Binder design against a Collinsella GNAT family acetyltransferase

The target was a GNAT family acetyltransferase from Collinsella: MELISKRLILRPWLDSDAPALYNLARNPKVGPAAGWPAHESVEQSLDILCNILRGPEQYAITLRDTGELIGAIGLKTREDCPYLPSDNDYSVGYWIGEEHWGHGYAPEALERLIEHARVDLKAHTIWADHFICNEKSHRVMEKCGLLPVRTDISDAVGPDGSRETLIMRHDLR

The starting minibinder was: MRRKRYHVFFAQKSGKMELVPVDVTEDELREEIRRVLRERGLRVKEVWVGRNGFMRRLRIELPR

Predicted starting complex, target first:
Amino acid sequence: MELISKRLILRPWLDSDAPALYNLARNPKVGPAAGWPAHESVEQSLDILCNILRGPEQYAITLRDTGELIGAIGLKTREDCPYLPSDNDYSVGYWIGEEHWGHGYAPEALERLIEHARVDLKAHTIWADHFICNEKSHRVMEKCGLLPVRTDISDAVGPDGSRETLIMRHDLR
Amino acid sequence: MRRKRYHVFFAQKSGKMELVPVDVTEDELREEIRRVLRERGLRVKEVWVGRNGFMRRLRIELPR
């Protein structure tokens, strides 16, 4: 399924995305801020793509006019996000490659995915979290109507060694 | 708890990464990772866990 916005197409991952994925994800400024390691080779990127990134409601973010891969966005259910209070709630995560920062692509992608969740999935609430130190993600989430709920301690460790996160949500009903 | 397929990335001190799928409950995940480390004799600097579009570094006590 493809989700289309003004400048973006959110589409399923393809194995052929692996070289472009590597070029974006090798940058240590990108993954660690979102809680995942910089990629070390195209082969590793293909392994991650095939075994982890591909899945239900997981999208490659591409530029509509060129087809260029610029990032990733997707939804989690309660199965993979225990703090979700019901099966009608989803959590969202995303990242944009550094060379594509500063163009409003993250909030555009997030807005489109939220619309999909509301209309097509009949979602009641969209949730997201970010490590406390990640002010960029905070601003993106605020632009898309998410508001702070509470802090929490993640099982994952952020780039500064902290496990503290801010949980945010947007009621869609 | 339900069993889930996790993909564990072992970042070895040699610089190599090893991907190991495990099928466990969430509560069993850390012990299973320790078991794999001992069984394979991996010398790691950090461990990452991935599932369903998301991957994160995991805080875990590593064996020597």
């Amino acid at each position: 399924m493809e989700l289309i916005s003004k400048r973006l197409i959110l589409r399923p991952w393809l194995d052929s995305d692996a070289p472009a994925l590597y070029n974006l994800a090798r940058n240590p400024k990108v993954g660690p801020a979102a809680g995942w390691p910089a990629h070390e080779s195209v082969e590793q990127s293909l392994d991650i793509l095939c075994n982890i990134l591909r899945g239900p409601e997981q999208y490659a973010i591409t530029l509509r006019d060129t087809g260029e891969l610029i990032g990733a966005i997707g939804l989690k259910t309660r199965e993979d996000c225990p703090y979700l209070p019901s099966d009608n709630d989803y959590s969202v995560g995303y990242w944009i490659g550094e060379e594509h920062w500063g163009h409003g692509y993250a909030p555009e992608a997030l807005e489109r995915l939220i619309e999909h969740a509301r209309v097509d999935l009949k979602a009641h609430t969209i949730w997201a979290d970010h490590f406390i130190c990640n002010e960029k993600s905070h601003r993106v989430m605020e632009k898309c109507g998410l508001l702070p709920v509470r802090t929490d301690i993640s099982d994952a460790v952020g780039p500064d060694g902290s496990r503290e996160t801010l949980i945010m949500r947007h009621d869609l009903r | 708890m339900r069993r889930k397929r996790y993909h564990v990335f072992f970042a070895q001190k040699s610089g190599k990464m090893e991907l190991v799928p495990v099928d466990v409950t969430e509560d069993e995940l850390r012990e299973e990772i320790r078991r794999v480390l001992r069984e394979r004799g991996l010398r790691v600097k950090e461990v990452w866990v991935g599932r369903n579009g998301f991957m994160r570094r995991l805080r875990i006590e590593l064996p020597r």

All structures and effects on binding described here were computed, not measured by experiment.

The first round built a variant from the starting binder with W to K at position 48 and R to F at position 59. It was predicted to be the weaker binder. W48 had rested against target G35, W36 and P37, and R59 against target V157. The variant could not be placed reliably on the target, and neither substitution could be blamed alone.

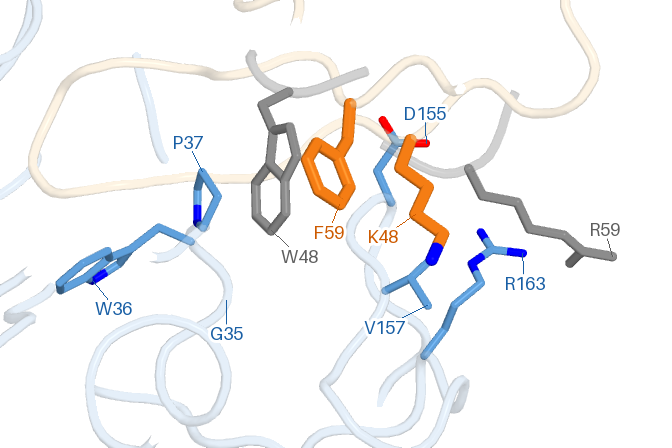
W to K at position 48 and R to F at position 59, overlaid on the earlier pose, with old side chains gray, new ones orange and target G35, W36, P37, D155, V157 and R163 blue. The close-ups each come from a single predicted structure, whose polar contacts are dashed; only those that persist from model to model count as bonds in the text.

The variant with K to Y at position 4 probably bound less strongly, according to the prediction. K4 had lain against target E79 and hydrogen-bonded to its backbone. No dependable binding arrangement emerged for the variant, but a positive side chain plausibly suited that acidic neighbour better.

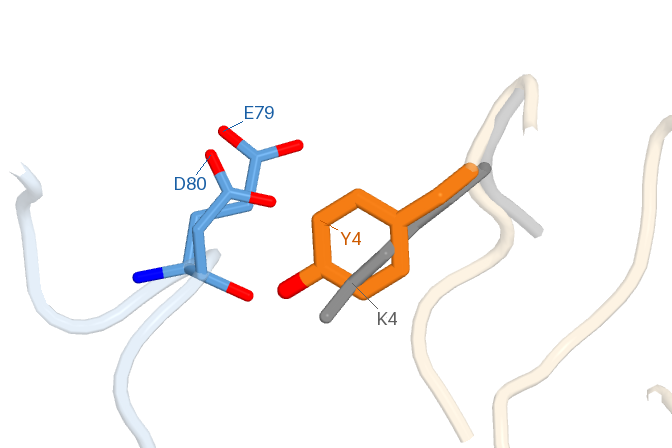
K to Y at position 4, overlaid on the earlier pose, with target E79 and D80.

The likely effect of D to E at position 23 with W to Y at position 48 was stronger predicted binding, and this variant became the incumbent. Position 23 had no lasting target contact in either form. Y48 kept an aromatic ring against target W36 and P37, though it no longer reached G35. The smaller ring may have fitted that loop better, but its contribution was not isolated.

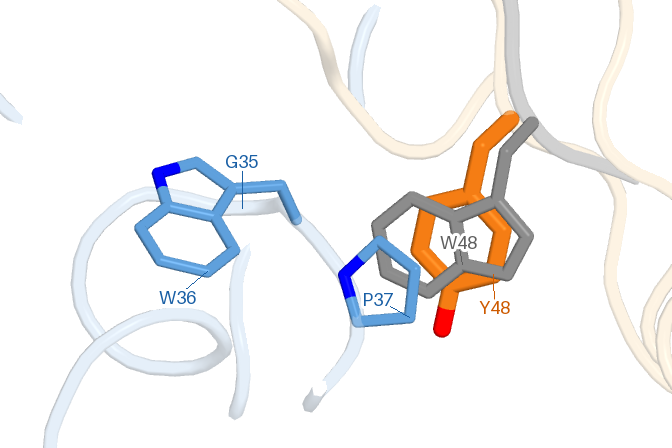
W to Y at position 48, with target G35, W36 and P37.

A variant with G to H at position 15 was built from the new incumbent. It was predicted to be neither stronger nor weaker, and was not kept. Both residues only grazed target E40. Binder R2 lost its salt bridge to target E79, and binder M17 its contact with target E40, at no evident cost.

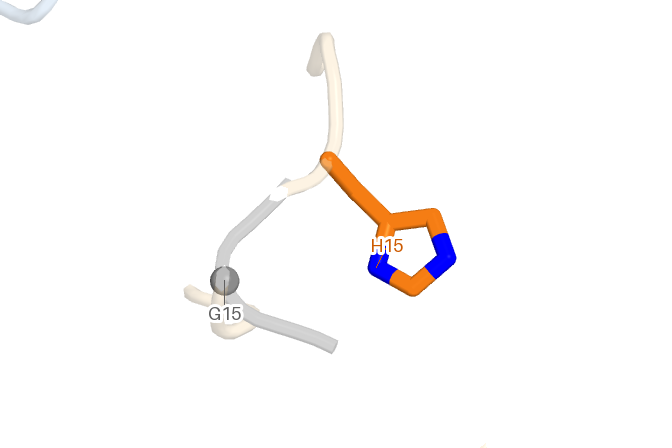
G to H at position 15, with the old binder overlaid on the new pose and no target residue near enough to draw.

With L to N at position 58, the modelled variant probably bound far less strongly. L58 had only brushed target D155 and V157, and the variant had no reliable placement, so contacts did not explain the loss. Asparagine is polar and a poor strand former, and may have unsettled the binder's fourth strand, which paired with the target backbone.

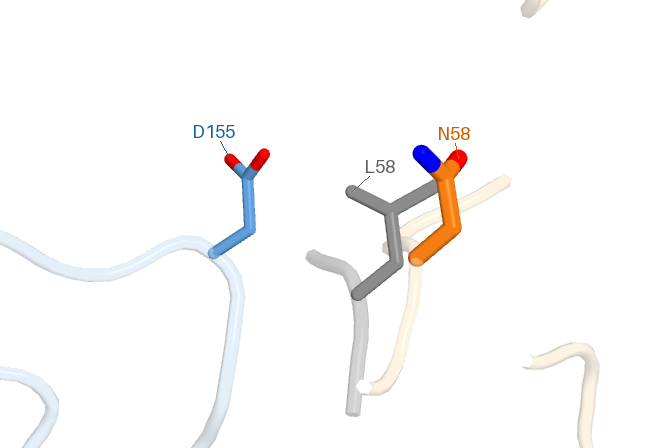
L to N at position 58, with target D155.

The next round put K to R at position 4 and L to F at position 19 into the incumbent, giving a weaker predicted binder. R4 traded the hydrogen bond to the backbone of target E79 for a salt bridge, while F19 lay against target D47 as leucine had. Binder F54 and R57 even gained contacts, leaving the decline unexplained.

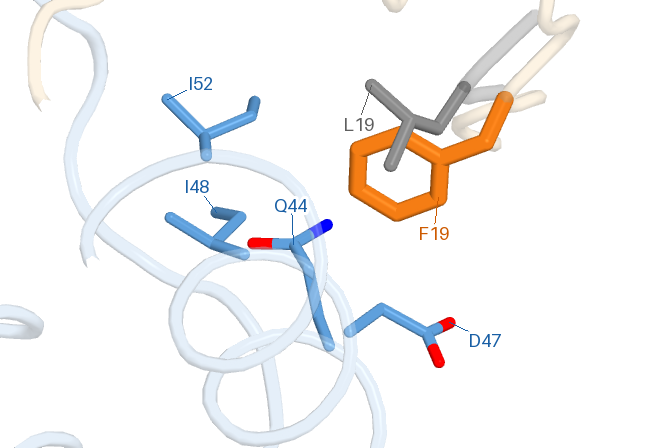
L to F at position 19, with target Q44, D47, I48 and I52.

The variant with R to L at position 2 was expected to bind about as strongly, and the incumbent stayed. Leucine gave up the salt bridge to target E79, while binder M17 picked up target Q44. That bridge therefore looked dispensable.

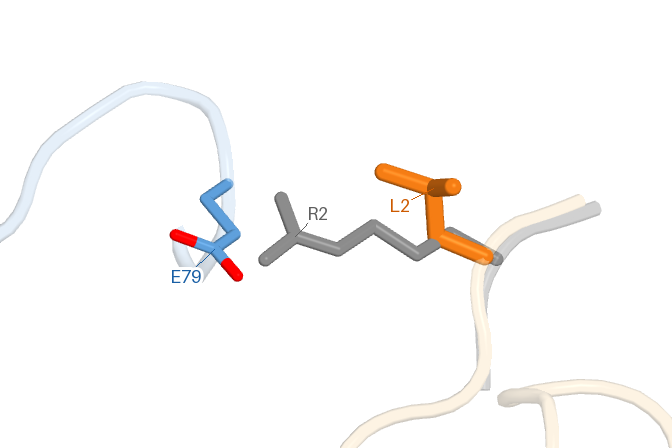
R to L at position 2, with target E79.

The likely effect of R to K at both positions 30 and 57 was little change in computed binding, so neither was adopted. K30 preserved the salt bridge to target D155. K57 lost a hydrogen bond to target G158 but kept the backbone pairing with target G35 and V157, which needs no particular side chain.

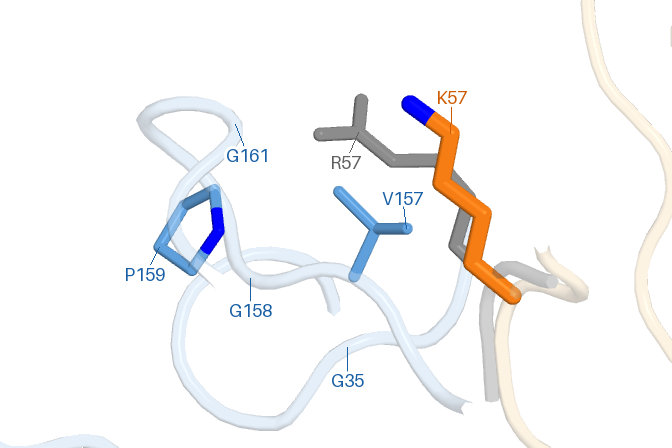
R to K at position 57, with target G35, V157, G158, P159 and G161.

A variant with Y to W at position 48 and M to F at position 55 was built from the incumbent, and was the weaker binder in the prediction. The larger side chains reached further, W48 to target G35 and F55 to target I52. However, binder R57 lost its backbone hydrogen bond to target G35, and binder F9 and R56 also lost contacts. Extra bulk over target W36 and P37 may have displaced the binder's fourth strand.

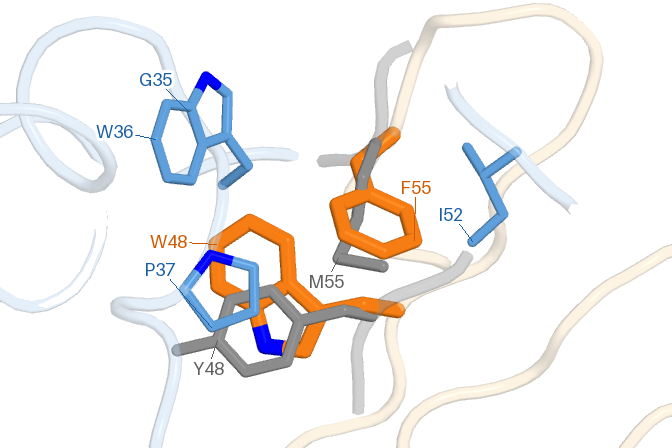
Y to W at position 48 and M to F at position 55, with target G35, W36, P37 and I52.

With R to K at position 2 and R to L at position 51, the variant probably bound less strongly, as modelled. K2 still paired with target E79, whereas L51 touched target D80 without the former salt bridges to E79 and D80. Losing charge beside this acidic pair was the likelier cause, despite a new bridge from binder K4 to target D80.

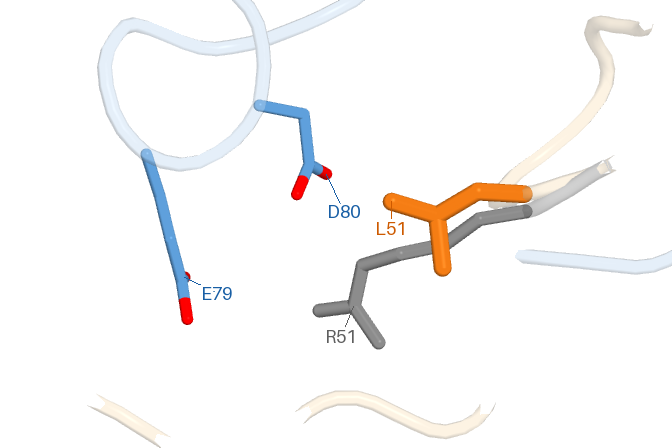
R to L at position 51, with target E79 and D80.

The expected effect of R to A at position 30 with R to K at position 56 was that binding got neither stronger nor weaker, and the incumbent stood. K56 still rested on target A156. Target D155 lost its salt bridge from binder R30 and its backbone hydrogen bond with binder R59, suggesting that neither was essential here.

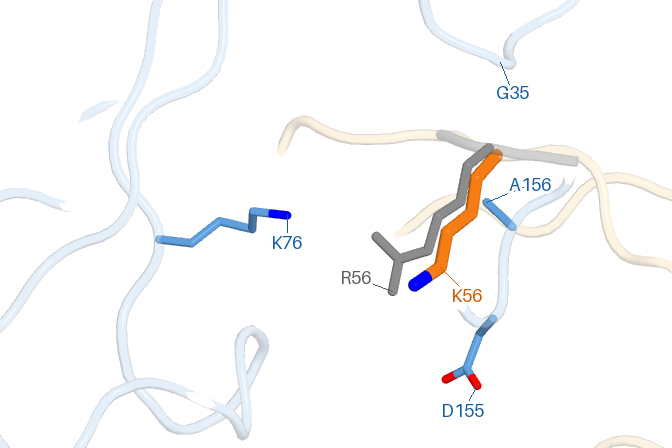
R to K at position 56, with target G35, K76, D155 and A156.

The variant with R to A at position 59 was built from the incumbent. It was predicted to be by far the stronger binder, and took its place. R59 had held a positive charge close to target R163. Alanine removed that charge while keeping contact with R163 and the backbone hydrogen bond to target D155. Binder R56 also replaced R30 as the salt-bridge partner of target D155. Relief of repulsion was the simplest reading.

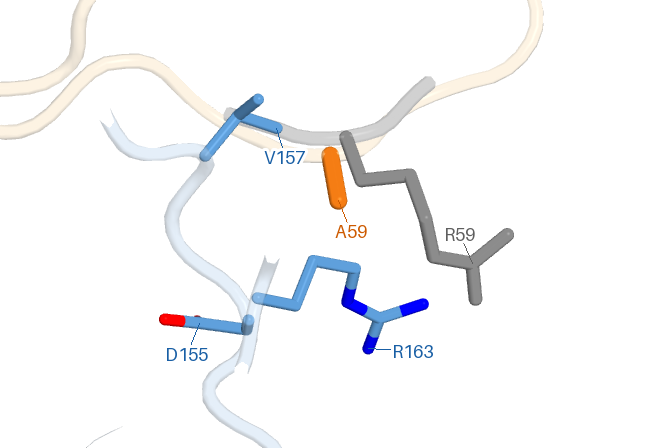
R to A at position 59, with target D155, V157 and R163.

The variant with F to S at position 54 and R to M at position 57 was predicted to bind less strongly. F54 had covered target G74, L75, K76 and G93, whereas serine offered only a hydrogen bond to K76. M57 retained the backbone pairing. The missing ring was thus the main suspect, although salt bridges also shifted, with binder R56 moving from target D155 to D129.

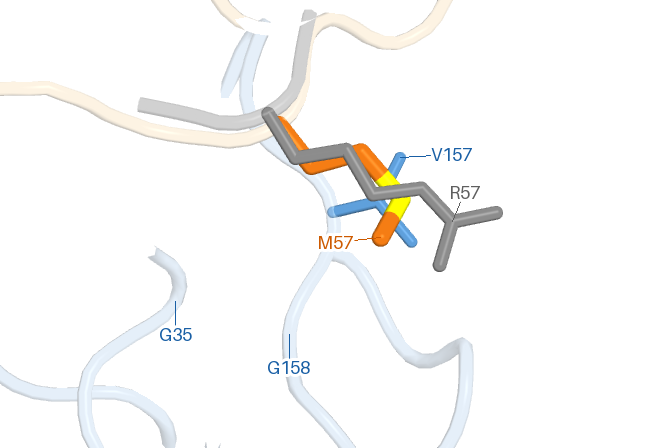
R to M at position 57, with target G35, V157 and G158.

The likely effect of Q to M at position 12 with K to Y at position 13 was that modelled binding stayed about level. Neither position engaged the target consistently before or after, and the pair was dropped.

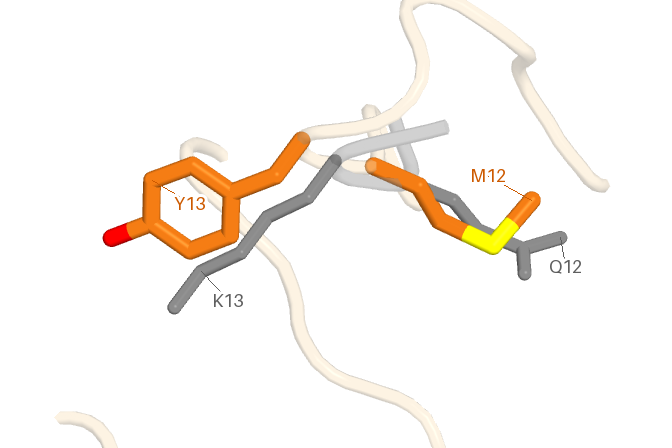
Q to M at position 12 and K to Y at position 13, with no target residue near enough to draw.

Another round introduced V to A at position 44 into the incumbent. The variant was computed to be neither stronger nor weaker, and was set aside. This binder loop position made no persistent target contact with either side chain.

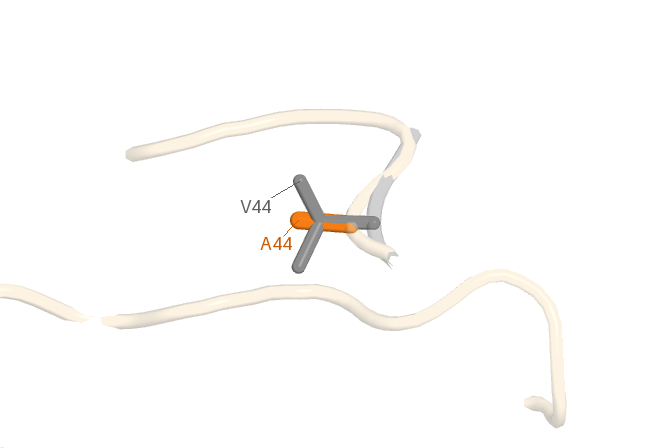
V to A at position 44, with no target residue near enough to draw.

With Y to L at position 48 and L to N at position 58, the variant probably bound far less strongly, by prediction. L48 touched target P37 but not W36, which binder M55 also lost. Binder R56 gave up its bridge to target D155 and came near the like charge of target K76. Since N58 alone had been very damaging, the cost of L48 remained uncertain.

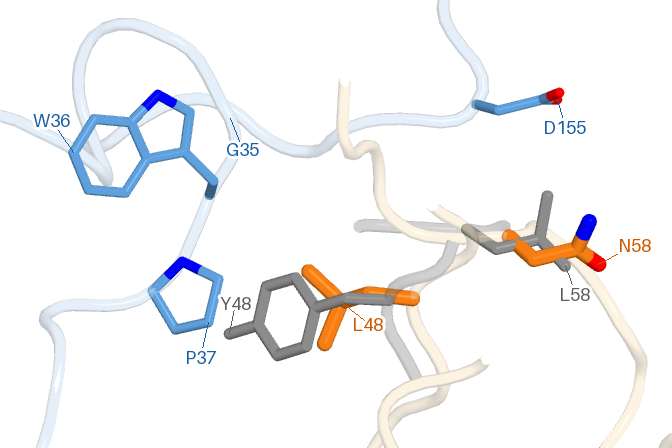
Y to L at position 48 and L to N at position 58, with target G35, W36, P37 and D155.

The likely effect of H to Y at position 7 with A to Y at position 59 was no clear change in predicted binding, and the incumbent remained. Y7 stayed against target N51 and I52, still hydrogen-bonding to N51. Y59 kept alanine's contacts and added target V157. Unless the substitutions offset each other, this suggested that arginine's charge, more than its size, had been the trouble at position 59.

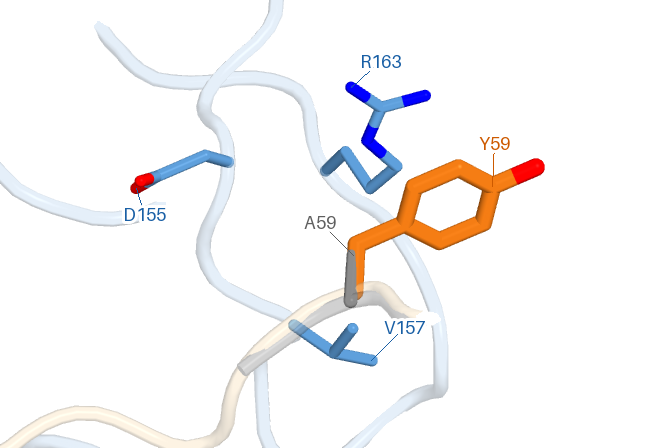
A to Y at position 59, with target D155, V157 and R163.

A variant with F to L at position 9 and A to V at position 11 was built from the incumbent. It was the stronger predicted binder and was carried forward. F9 had leaned on target Q44 and I48, whereas L9 met target P37, and position 11 made no stable contact either way. Binder F54 gained target Q58, while binder M55 lost target P37 and binder R2 its salt bridge. Leucine may have suited the nonpolar proline ring, or valine may have steadied the binder's first strand; the two were not separated.

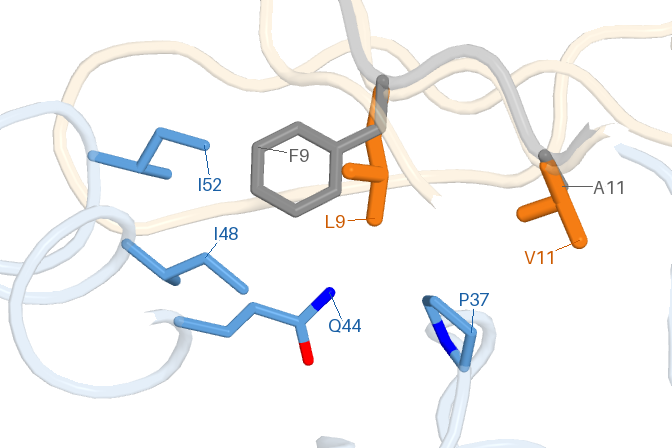
F to L at position 9 and A to V at position 11, with target P37, Q44, I48 and I52.

That variant was the best overall, carrying the new residues L9, V11, E23, Y48 and A59. Its interface was modelled with confidence, and it was predicted to bind far more strongly than the start. Its sequence was: MRRKRYHVLFVQKSGKMELVPVEVTEDELREEIRRVLRERGLRVKEVYVGRNGFMRRLAIELPR

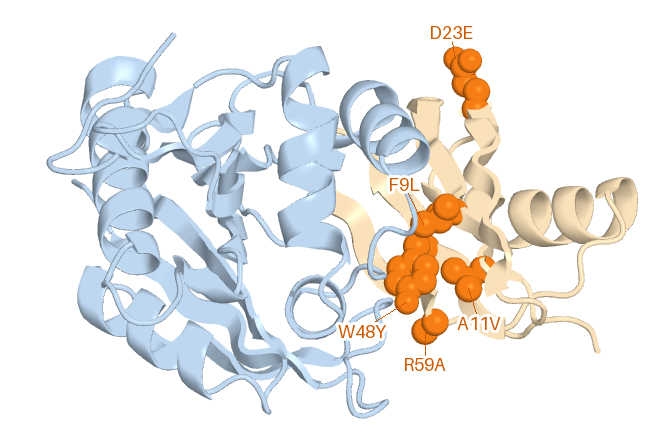
The final complex, with the target pale blue, the binder pale orange and side chains that differ from the start as orange spheres.

The predictions favored a binder whose fourth strand paired its backbone with target G35, V157 and D155 through positions 57 and 59. The clearest preferences were an uncharged residue at binder position 59, beside target R163, and leucine over asparagine at position 58. With less certainty, since the substitutions came in pairs, they favored binder Y48, M55 and L9 around target W36 and P37, and the ring of binder F54 over target G74 to K76 and G93. Positive side chains appeared to suit the acidic spots, with binder K4 and R51 at target E79 and D80, and binder R56 at target D155.

The predictions argued against arginine at binder position 59, asparagine at 58 and tyrosine at 4 and, more tentatively, against removing the charge at 51, losing the ring at 54 or enlarging 48 and 55 together. The substitutions tried at binder positions 12, 13, 15, 30 and 44 offered little, and extra contacts alone were a poor guide to stronger predicted binding.